Designing an antibody against Onchocerca volvulus glutathione S-transferase 1

An arginine, long and positively charged, sits on a helix in the N-terminal domain of glutathione S-transferase 1 from Onchocerca volvulus. That helical region and the neighbouring strands form our target site, and our binder is an antibody Fv. All structures and outcomes here come from computation, and none has been measured experimentally.

The target sequence: EKYTLTYFNGRGRAEVIRLLFALANVSYEDNRITRDEWKYLKPRTPFGHVPMLNVSGNVLGESHAIELLLGGRFGLLG

The starting antibody: VH: QITLKESGPTLVKPTQTLTLTCTVSGFPSSKNIINWIRQPPGKALEWLGVIFTVGIKDYNAAFMSRLTITKDNSKNQVVLTMNNMDPVDTATYYCARLVFKDGIPILLYWGQGTLVTVSS VL: DIQMTQSPSSLSASVGDRVTITCKASQDVGTELAWYQQKPGKAPKLLIYDASKLQTGVPDRFSGSGYGTDFTFTISSLQPEDIATYFCQQDGGRRWTFGQGTKLEIK

The predicted pose of the binder on its target:
């Protein structure tokens, strides 16, 4: 599986997601975008917000949904 | 030095599918926002679509039914596929890299362009 | 779609002349307008962005102005190397559109 996380350069709502990758020792691309790029990207997204996670071509939004997916995949739900 | 180069066939027949590849050098492809633009001979440029760093695409509504843009970061390539080509699609096709300057989106880096002729 | 109408479609001028090209948008685009130079057989080159901001490396004889729907591009003193087609592009709408161009020739 190829993972690409998209968020701003900062912790924020992406921090738990990054921690899940680190705890599972799973590789991912940490795509840190600028506010300028986001301004142009936002109206073209199905979610209208970041973070977003691309899982082998499928883009998911909403931080809690992403956390639940990764927690399930990595066996970290508890 | 950032460069872009379009490659693919220069002649296609009507109804065939066109596939063009934009190869990006001198900049990490994962951070490229690539647009495809075409210019029919003697006519205005037409914006076809864009692929963002996240992989989300946006297309010109006039072409979206037959247009696909994809990217392969491992090869530093962005690929345009356009189905059901017609002689009116004869044009020079460009890829161009979007950058932000002072928060303003600009098409700063352009490929040299490739002329695609659609003819029986 | 936002339509861009340029005038004139062609222009002939002498070295040293002041050259003015206009671009009219069918809808208000604020300052979200760029000007490009395109020489025969070459890709477009960005000259002016955000209506009036000069791109790095572009000579200061080139300038732009305007707001809303009416925009002007000026070459203050035409040089031989300025032979090209010039066109505007709006980026205020979702679909970027381009003017049809003004072909500039030297007398």
């Amino acid at each position: 599986e190829k993972y690409t996380l998209t968020y701003f350069n900062g912790r924020g709502r992406a921090e738990v997601i990054r921690l899940l990758f680190a705890l599972a020792n799973v590789s991912y691309e940490d795509n840190r975008i600028t506010r300028d790029e986001w301004k142009y990207l936002k109206p073209r997204t199905p979610f209208g917000h970041v973070p977003m996670l691309n899982v082998s071509g499928n883009v998911l939004g909403e931080s809690h949904a992403i956390e639940l997916l990764l927690g399930g995949r990595f066996g970290l739900l508890g | 030095q950032i460069t872009l180069k379009e490659s693919g066939p220069t002649l296609v027949k009507p109804t065939q599918t066109l596939t063009l590849t934009c190869t990006v050098s001198g900049f990490p492809s994962s951070k490229n926002i690539i647009n495809w633009i075409r210019q029919p001979p003697g006519k205005a440029l037409e914006w076809l679509g864009v692929i963002f760093t996240v992989g989300i695409k946006d297309y010109n509504a006039a072409f979206m039914s037959r247009l696909t843009i994809t990217k392969d970061n491992s090869k530093n390539q962005v690929v345009l596929t356009m189905n059901n080509m017609d002689p009116v699609d004869t044009a020079t096709y460009y890829c161009a890299r979007l950058v932000f300057k002072d928060g303003i989106p600009i098409l700063l880096y352009w490929g040299q362009g490739t002329l695609v002729t659609v003819s029986s | 779609d936002i339509q861009m109408t340029q005038s004139p479609s062609s222009l002939s001028a002498s070295v040293g002349d002041r050259v003015t090209i206009t671009c009219k948008a069918s809808q208000d685009v604020g300052t979200e307008l760029a000007w490009y130079q395109q020489k025969p057989g070459k890709a477009p080159k960005l000259l002016i962005y955000d209506a009036s901001k000069l791109q790095t490396g572009v000579p200061d004889r080139f300038s732009g102005s305007g707001y809303g729907t009416d925009f002007t591009f000026t070459i203050s003193s035409l040089q031989p190397e300025d032979i090209a087609t010039y066109f505007c592009q709006q980026d205020g709408g979702r679909r970027w559109t381009f003017g049809q161009g003004t072909k500039l020739e030297i007398k």

Numbering is sequential along each chain. Antibody residues are marked heavy or light, and unmarked residues belong to the target. Initially, heavy Asp58 forms a salt bridge with our arginine, Arg44. CDR-H2 reaches across Leu41 to the strands, while CDR-H3 lies against Asp36, Glu37 and Tyr40. Each variant is made from, and compared with, the best design so far, called the template.

What happens with heavy p.Ser30His and p.Ile33Val in CDR-H1, where the serine hydrogen-bonds to Glu29 and the isoleucine rests on Glu37? The modelled interface probably deteriorates, so the template stays. Histidine only grazes Glu29 through Asn31, and valine hardly reaches Glu37. These losses may outweigh new contacts from heavy Lys31 to Arg32 and Ile33.

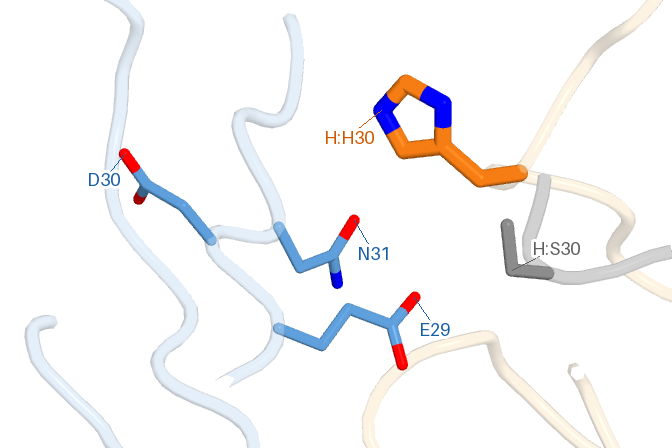
Heavy p.Ser30His beside Glu29, Asp30 and Asn31, with the old side chain gray, the new one orange and target residues blue. Dashes in these pictures mark polar contacts in a single prediction; the text follows the consensus of the predictions, so the two can differ.

Heavy Thr53 hydrogen-bonds to Asn31 and Glu37, heavy Val54 nestles against Thr6, Leu41 and Met52, and heavy Val99 has no lasting contact. What do heavy p.Thr53Asn, p.Val54Gly and p.Val99Ser do? Computed binding goes up, and this becomes the template. Asparagine merely brushes Asn31, while glycine keeps the backbone hydrogen bond to Asn54. The thinner contacts do not explain the gain, though glycine may let CDR-H2 settle more comfortably.

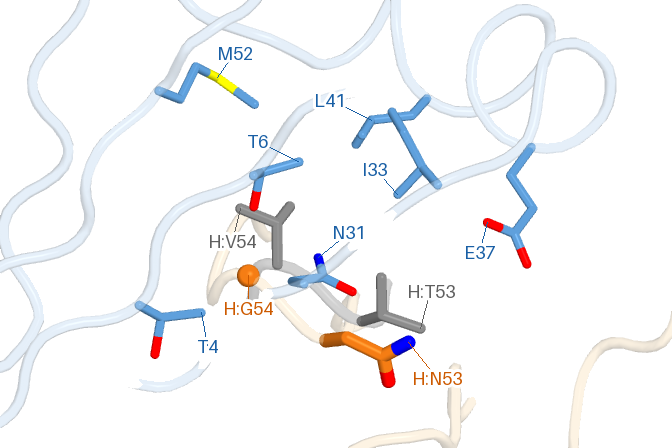
Heavy p.Val54Gly and p.Thr53Asn near Thr6, Asn31, Glu37, Leu41 and Met52.

How about heavy p.Phe52Ala with light p.Asp91Tyr and p.Arg94Lys? The phenylalanine lies against Tyr40, Leu41 and Arg44, the aspartate has no steady partner, and the arginine makes a backbone hydrogen bond to Arg44. The set is predicted to improve binding and is carried forward. Alanine just reaches Leu41, tyrosine finds no partner, and lysine keeps the bond and leans on Arg44. Heavy Asn53 now hydrogen-bonds to Guide-free strand residues Glu29 and Asn31, perhaps because removing the ring lets its loop reseat.

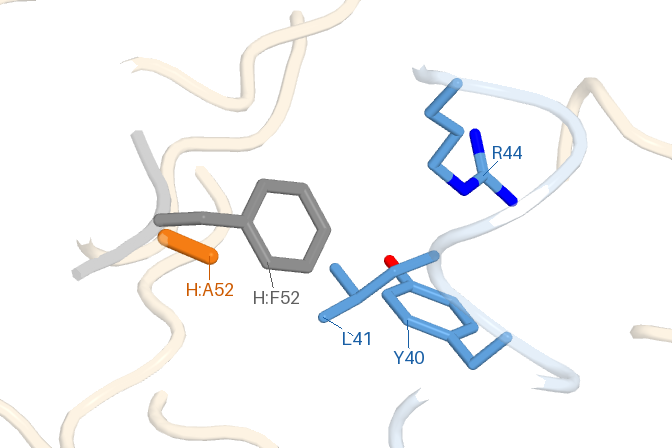
Heavy p.Phe52Ala with Tyr40, Leu41 and Arg44.

What follows from heavy p.Ser30Thr and p.Ile106Val, when the serine only skims Glu29 and Asn31 and the isoleucine has no stable contact? The modelled interface improves, and both substitutions enter the template. Their own contacts are unchanged, but heavy Val50 now meets Arg44, suggesting an indirect effect.

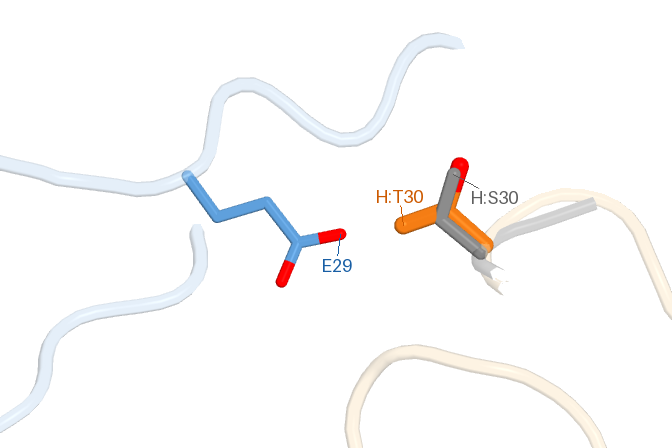
Heavy p.Ser30Thr beside Glu29.

Heavy Asn53 bonds to Glu29 and Asn31, heavy Gly54 skims the strands, and heavy Lys57 grazes Arg44. What would you expect of heavy p.Asn53Thr, p.Gly54Phe and p.Lys57Gln? Computed binding goes down sharply, and the template stands. The antibody shifts, with phenylalanine against Asn31 and Leu41 and backbone hydrogen bonds joining threonine to Asn54 and glutamine to Arg44. Heavy Lys31 loses its salt bridge to Glu37. The ring may be too bulky for the earlier pose.

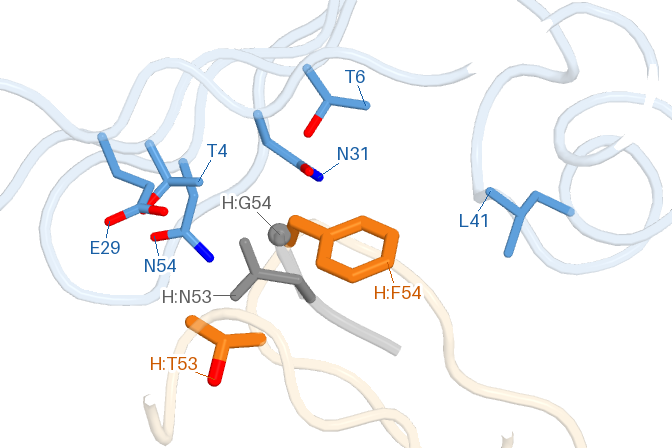
Heavy p.Gly54Phe and p.Asn53Thr among Glu29, Asn31, Leu41 and Asn54.

And heavy p.Gly55Ser and p.Pro105Ile with light p.Lys94Gln? The old residues respectively brush Asn54, rest on Tyr40 and make a backbone bond to Arg44. This variant is expected to hurt badly. Serine gains a hydrogen bond to Asn54, glutamine adds one to the Pro43 backbone, and isoleucine stays on Tyr40. The cost may lie elsewhere, as heavy Asn53 releases Glu29 and packing around Leu41 and Arg44 loosens.

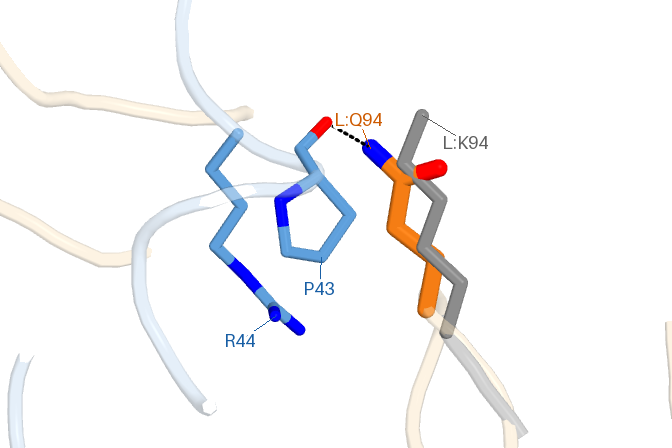
Light p.Lys94Gln with Pro43 and Arg44.

Tyr40 is grazed by heavy Asn35 and flanked by light Trp96 and heavy Phe100, which also covers Asp36 and Glu37. How do heavy p.Asn35Ile and p.Phe100Tyr fare with light p.Trp96Tyr? They are predicted to impair binding. The new residues keep the same partners, but heavy Val50 and heavy Ile56 leave Arg44, and heavy Ala52 leaves Leu41. Different ring shapes may seat the helix less well.

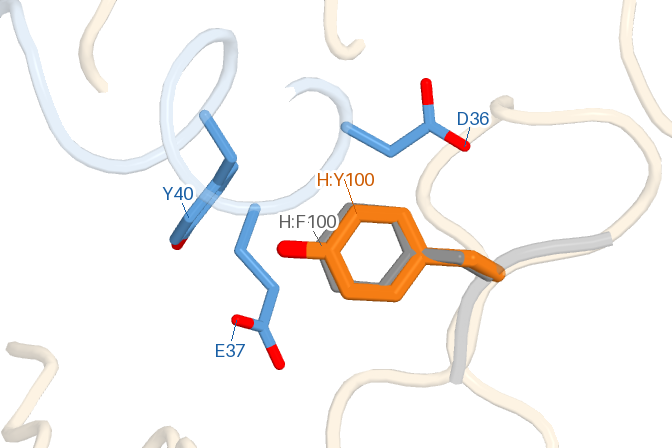
Heavy p.Phe100Tyr against Asp36, Glu37 and Tyr40.

What of heavy p.Gly54Ser and p.Asp58Gln with light p.Lys94Ile, replacing the glycine by the strands, the aspartate paired with Arg44 and the lysine backbone-bonded to it? The modelled interface deteriorates. Serine meets Thr6 and makes a backbone bond to Asn54, and isoleucine reaches Pro43. Neutral glutamine still touches Arg44 but cannot form the salt bridge, a plausible cause.

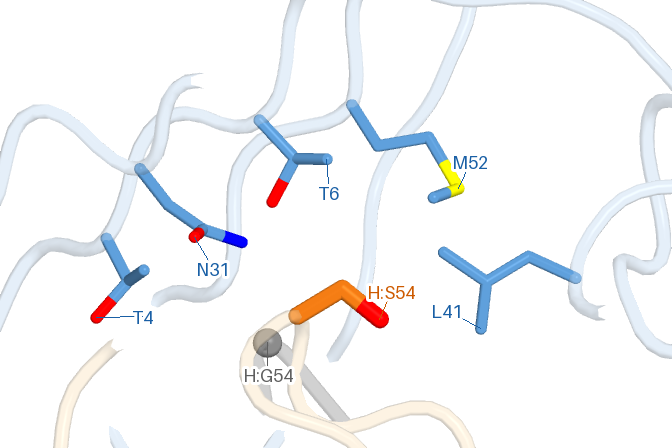
Heavy p.Gly54Ser near Thr4, Thr6, Asn31, Leu41 and Met52.

Neither heavy Ser29 nor light Gly30 steadily touches the target, so what comes of heavy p.Ser29His and light p.Gly30Ser? Computed binding goes down. The replacements find no partners either, yet packing on Leu41 and Arg44 thins, possibly through a change in loop shape.

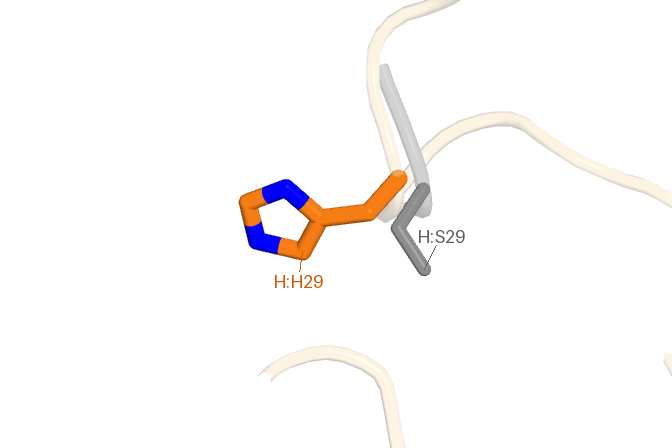
Heavy p.Ser29His, with no target residue near enough to draw.

Heavy Thr30 skims Glu29 and Asn31, heavy Asp58 pairs with Arg44, and light Trp96 lies on Tyr40. Where do heavy p.Thr30Arg and p.Asp58Trp with light p.Trp96Met take us? Together they are expected to hurt. Each keeps its neighbours, but the salt bridge disappears, and heavy Val50 and heavy Ile56 slip off Arg44. An aromatic surface seems a poor substitute for negative charge here.

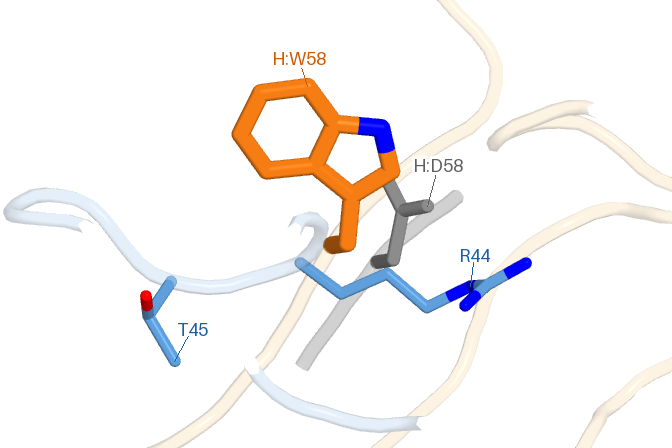
Heavy p.Asp58Trp beside Arg44 and Thr45.

What about heavy p.Pro28Ser with light p.Gly93Ser and p.Arg95Glu, all at loop positions without lasting target contacts? Computed binding is about the same, and the template is retained. The new residues stay clear of the target. Heavy Asn53 loses Asn31 while heavy Asn73 gains a hydrogen bond to Glu29, which may compensate.

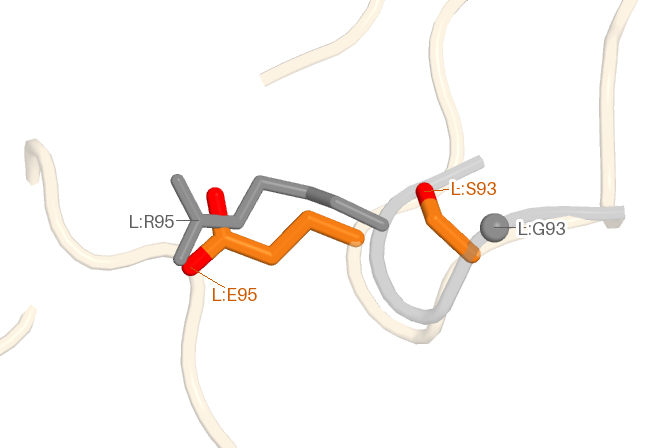
Light p.Arg95Glu and p.Gly93Ser, with no target residue in drawing range.

How does heavy p.Gly54Phe behave alongside light p.Lys94Gln and p.Trp96Leu, at positions touching the strands, Arg44 and Tyr40 respectively? The modelled interface deteriorates greatly. Phenylalanine lies against Asn54, Gly57 and Val59, glutamine keeps the backbone bond, and leucine loses Tyr40. Crowding at the strands and lost cover on the helix could both contribute.

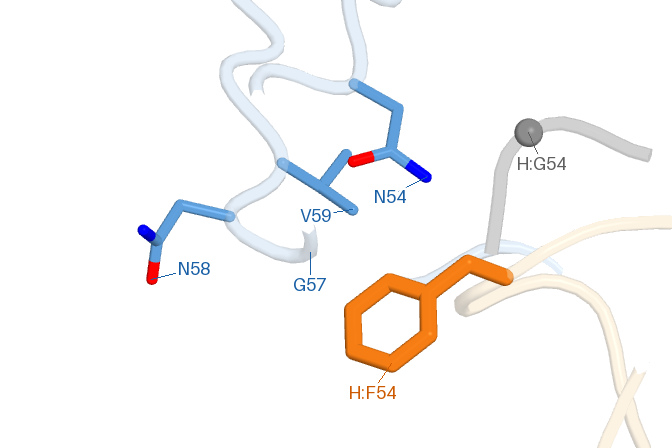
Heavy p.Gly54Phe near Asn54, Gly57 and Val59, with the old binder laid onto the new pose.

Heavy Asn53 bonds to Glu29 and Asn31, and heavy Asp58 to Arg44. What if we make heavy p.Asn53His and p.Asp58Arg? The pair is predicted to impair binding severely. No reliable arrangement of the complex emerges, so new contacts cannot be read, but repulsion between the new arginine and Arg44 is a reasonable suspect.

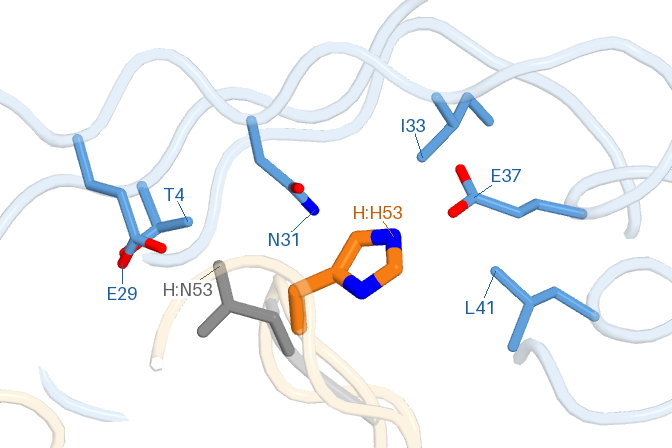
Heavy p.Asn53His with Glu29, Asn31 and Glu37.

What do heavy p.Thr30Lys, p.Gly54His and p.Gly55Asn bring, given that the threonine brushes Glu29 and Asn31 and both glycines skim Asn54? Computed binding goes down steeply. Lysine and histidine make only glancing contacts, while the new asparagine hydrogen-bonds to Thr6 and Asn54 and presses against Met52 and Val59. Heavy Asn53 trades its bonds to Glu29 and Asn31 for Thr6, suggesting that added bulk displaces the loop.

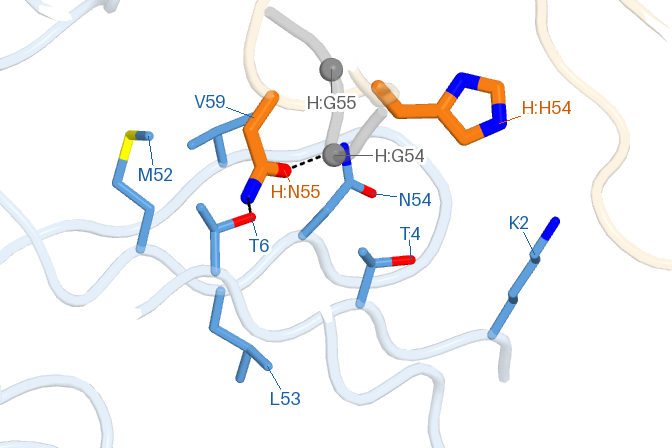
Heavy p.Gly55Asn and p.Gly54His near Lys2, Thr6, Met52, Asn54 and Val59.

Heavy Lys57 grazes Arg44, heavy Leu98 rests on Tyr40, and light Glu32 has no steady partner. How will heavy p.Lys57Thr and p.Leu98Ile do with light p.Glu32Asp? They are expected to hurt. Their own contacts hardly change. Heavy Val50 loses Arg44, but hydrogen bonds to Glu29 and Asn31 appear elsewhere, so the contacts offer no clear explanation.

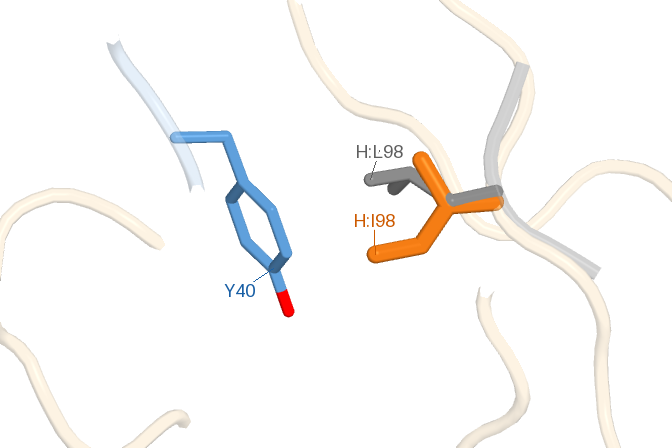
Heavy p.Leu98Ile against Tyr40.

And heavy p.Gly55Thr, p.Phe100Leu and p.Gly103His? The glycines lightly touch Asn54 and Asp36 respectively, and the phenylalanine covers Asp36, Glu37 and Tyr40. The modelled interface deteriorates drastically, leaving no trustworthy placement of the antibody. Lost glycine flexibility or lost aromatic surface might be responsible.

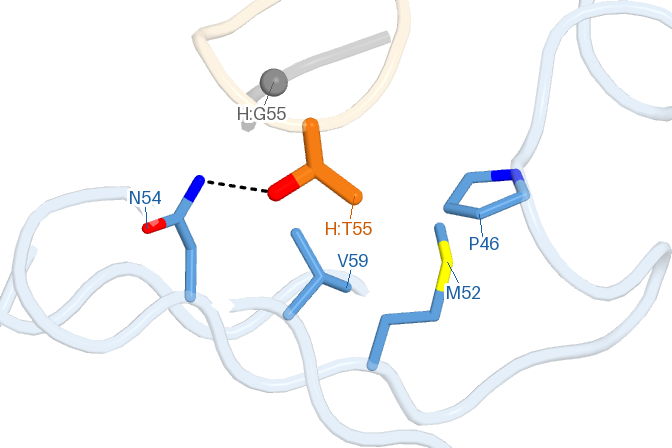
Heavy p.Gly55Thr with Pro46, Met52, Asn54 and Val59.

Light Lys94 makes a backbone bond to Arg44, while light Arg95 has no stable contact. What results from light p.Lys94Arg and p.Arg95Glu? Predicted binding is essentially unchanged, and the template stays. The new arginine brings like charge near Arg44 but keeps the bond, which may be why either basic side chain serves.

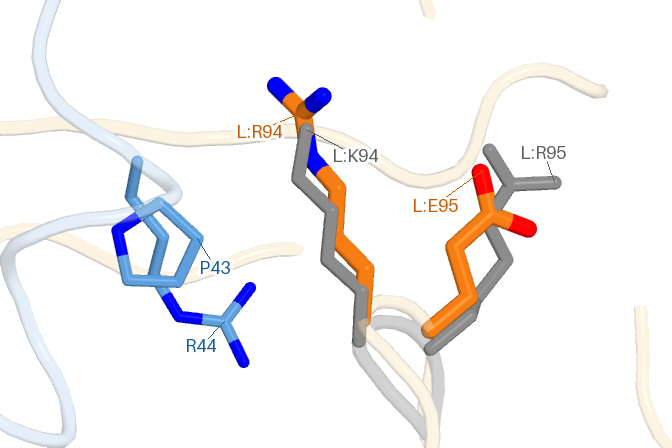
Light p.Lys94Arg and p.Arg95Glu beside Pro43 and Arg44.

What happens with heavy p.Gly54Thr and light p.Lys94Val and p.Trp96Met, where the old residues meet the strands, Arg44 and Tyr40? The combination is expected to hurt greatly. Threonine touches Thr6 and makes a backbone bond to Asn54, and valine holds Arg44, but methionine loses Tyr40. Heavy Ile33 and heavy Ala52 also leave Leu41, pointing to a poorer fit on the helix.

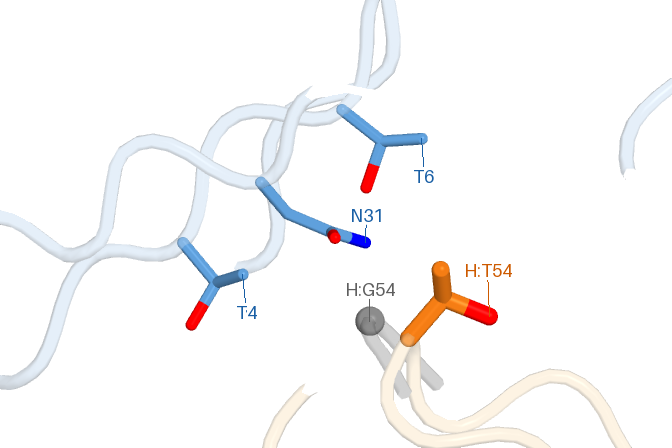
Heavy p.Gly54Thr near Thr4, Thr6 and Asn31.

Heavy Thr30 and heavy Gly54 skim the strands, and heavy Asp58 pairs with Arg44. How do heavy p.Thr30Lys, p.Gly54Ile and p.Asp58Pro fare? They are predicted to impair binding severely, and the complex cannot be modelled with confidence. Proline removes the charge and constrains the backbone, while isoleucine may crowd the strands.

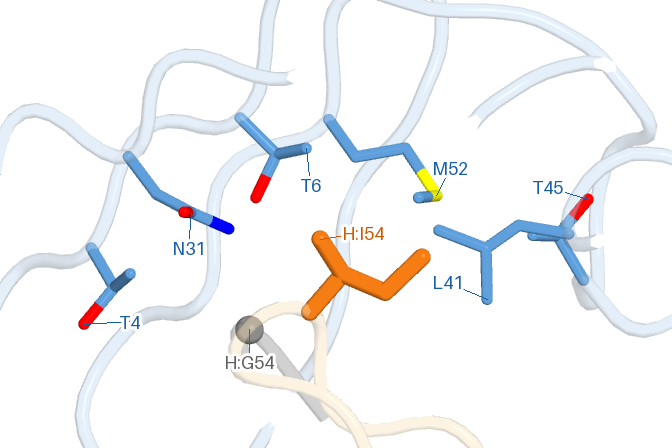
Heavy p.Gly54Ile among Thr6, Asn31, Leu41 and Met52.

The best design is therefore the fourth variant, carrying heavy p.Ser30Thr, p.Phe52Ala, p.Thr53Asn, p.Val54Gly, p.Val99Ser and p.Ile106Val with light p.Asp91Tyr and p.Arg94Lys. Its computed binding is far better than that of the starting antibody, and its predicted interface is moderately confident.

Its sequence: VH: QITLKESGPTLVKPTQTLTLTCTVSGFPSTKNIINWIRQPPGKALEWLGVIANGGIKDYNAAFMSRLTITKDNSKNQVVLTMNNMDPVDTATYYCARLSFKDGIPVLLYWGQGTLVTVSS VL: DIQMTQSPSSLSASVGDRVTITCKASQDVGTELAWYQQKPGKAPKLLIYDASKLQTGVPDRFSGSGYGTDFTFTISSLQPEDIATYFCQQYGGKRWTFGQGTKLEIK

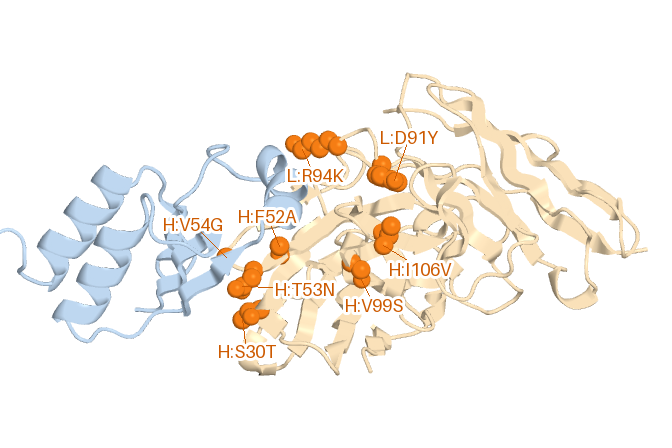
The whole final complex, with the target pale blue, the binder pale orange and side chains that differ from the start as orange spheres.

So what does this target want? Because substitutions always come in groups here, each lesson is an inference. At Arg44, the predictions favor the negative charge of heavy Asp58, with hydrophobic support from heavy Val50 and heavy Ile56 and a backbone bond from light position 94, where lysine and arginine look comparable. Around Tyr40, they favor aromatic heavy Phe100 and light Trp96 alongside nonpolar heavy Leu98 and heavy Pro105. Heavy Ile33 and heavy Ile56 cover Leu41, and heavy Lys31 offers a positive charge to Glu37.

Toward the strands, the predictions favor a compact CDR-H2, with small heavy Ala52, heavy Asn53 hydrogen-bonding to Glu29 and Asn31, and glycines at heavy positions 54 and 55. They argue against adding side chains at those glycines, giving up the Arg44 salt bridge or shrinking light Trp96, even when new contacts appear in exchange.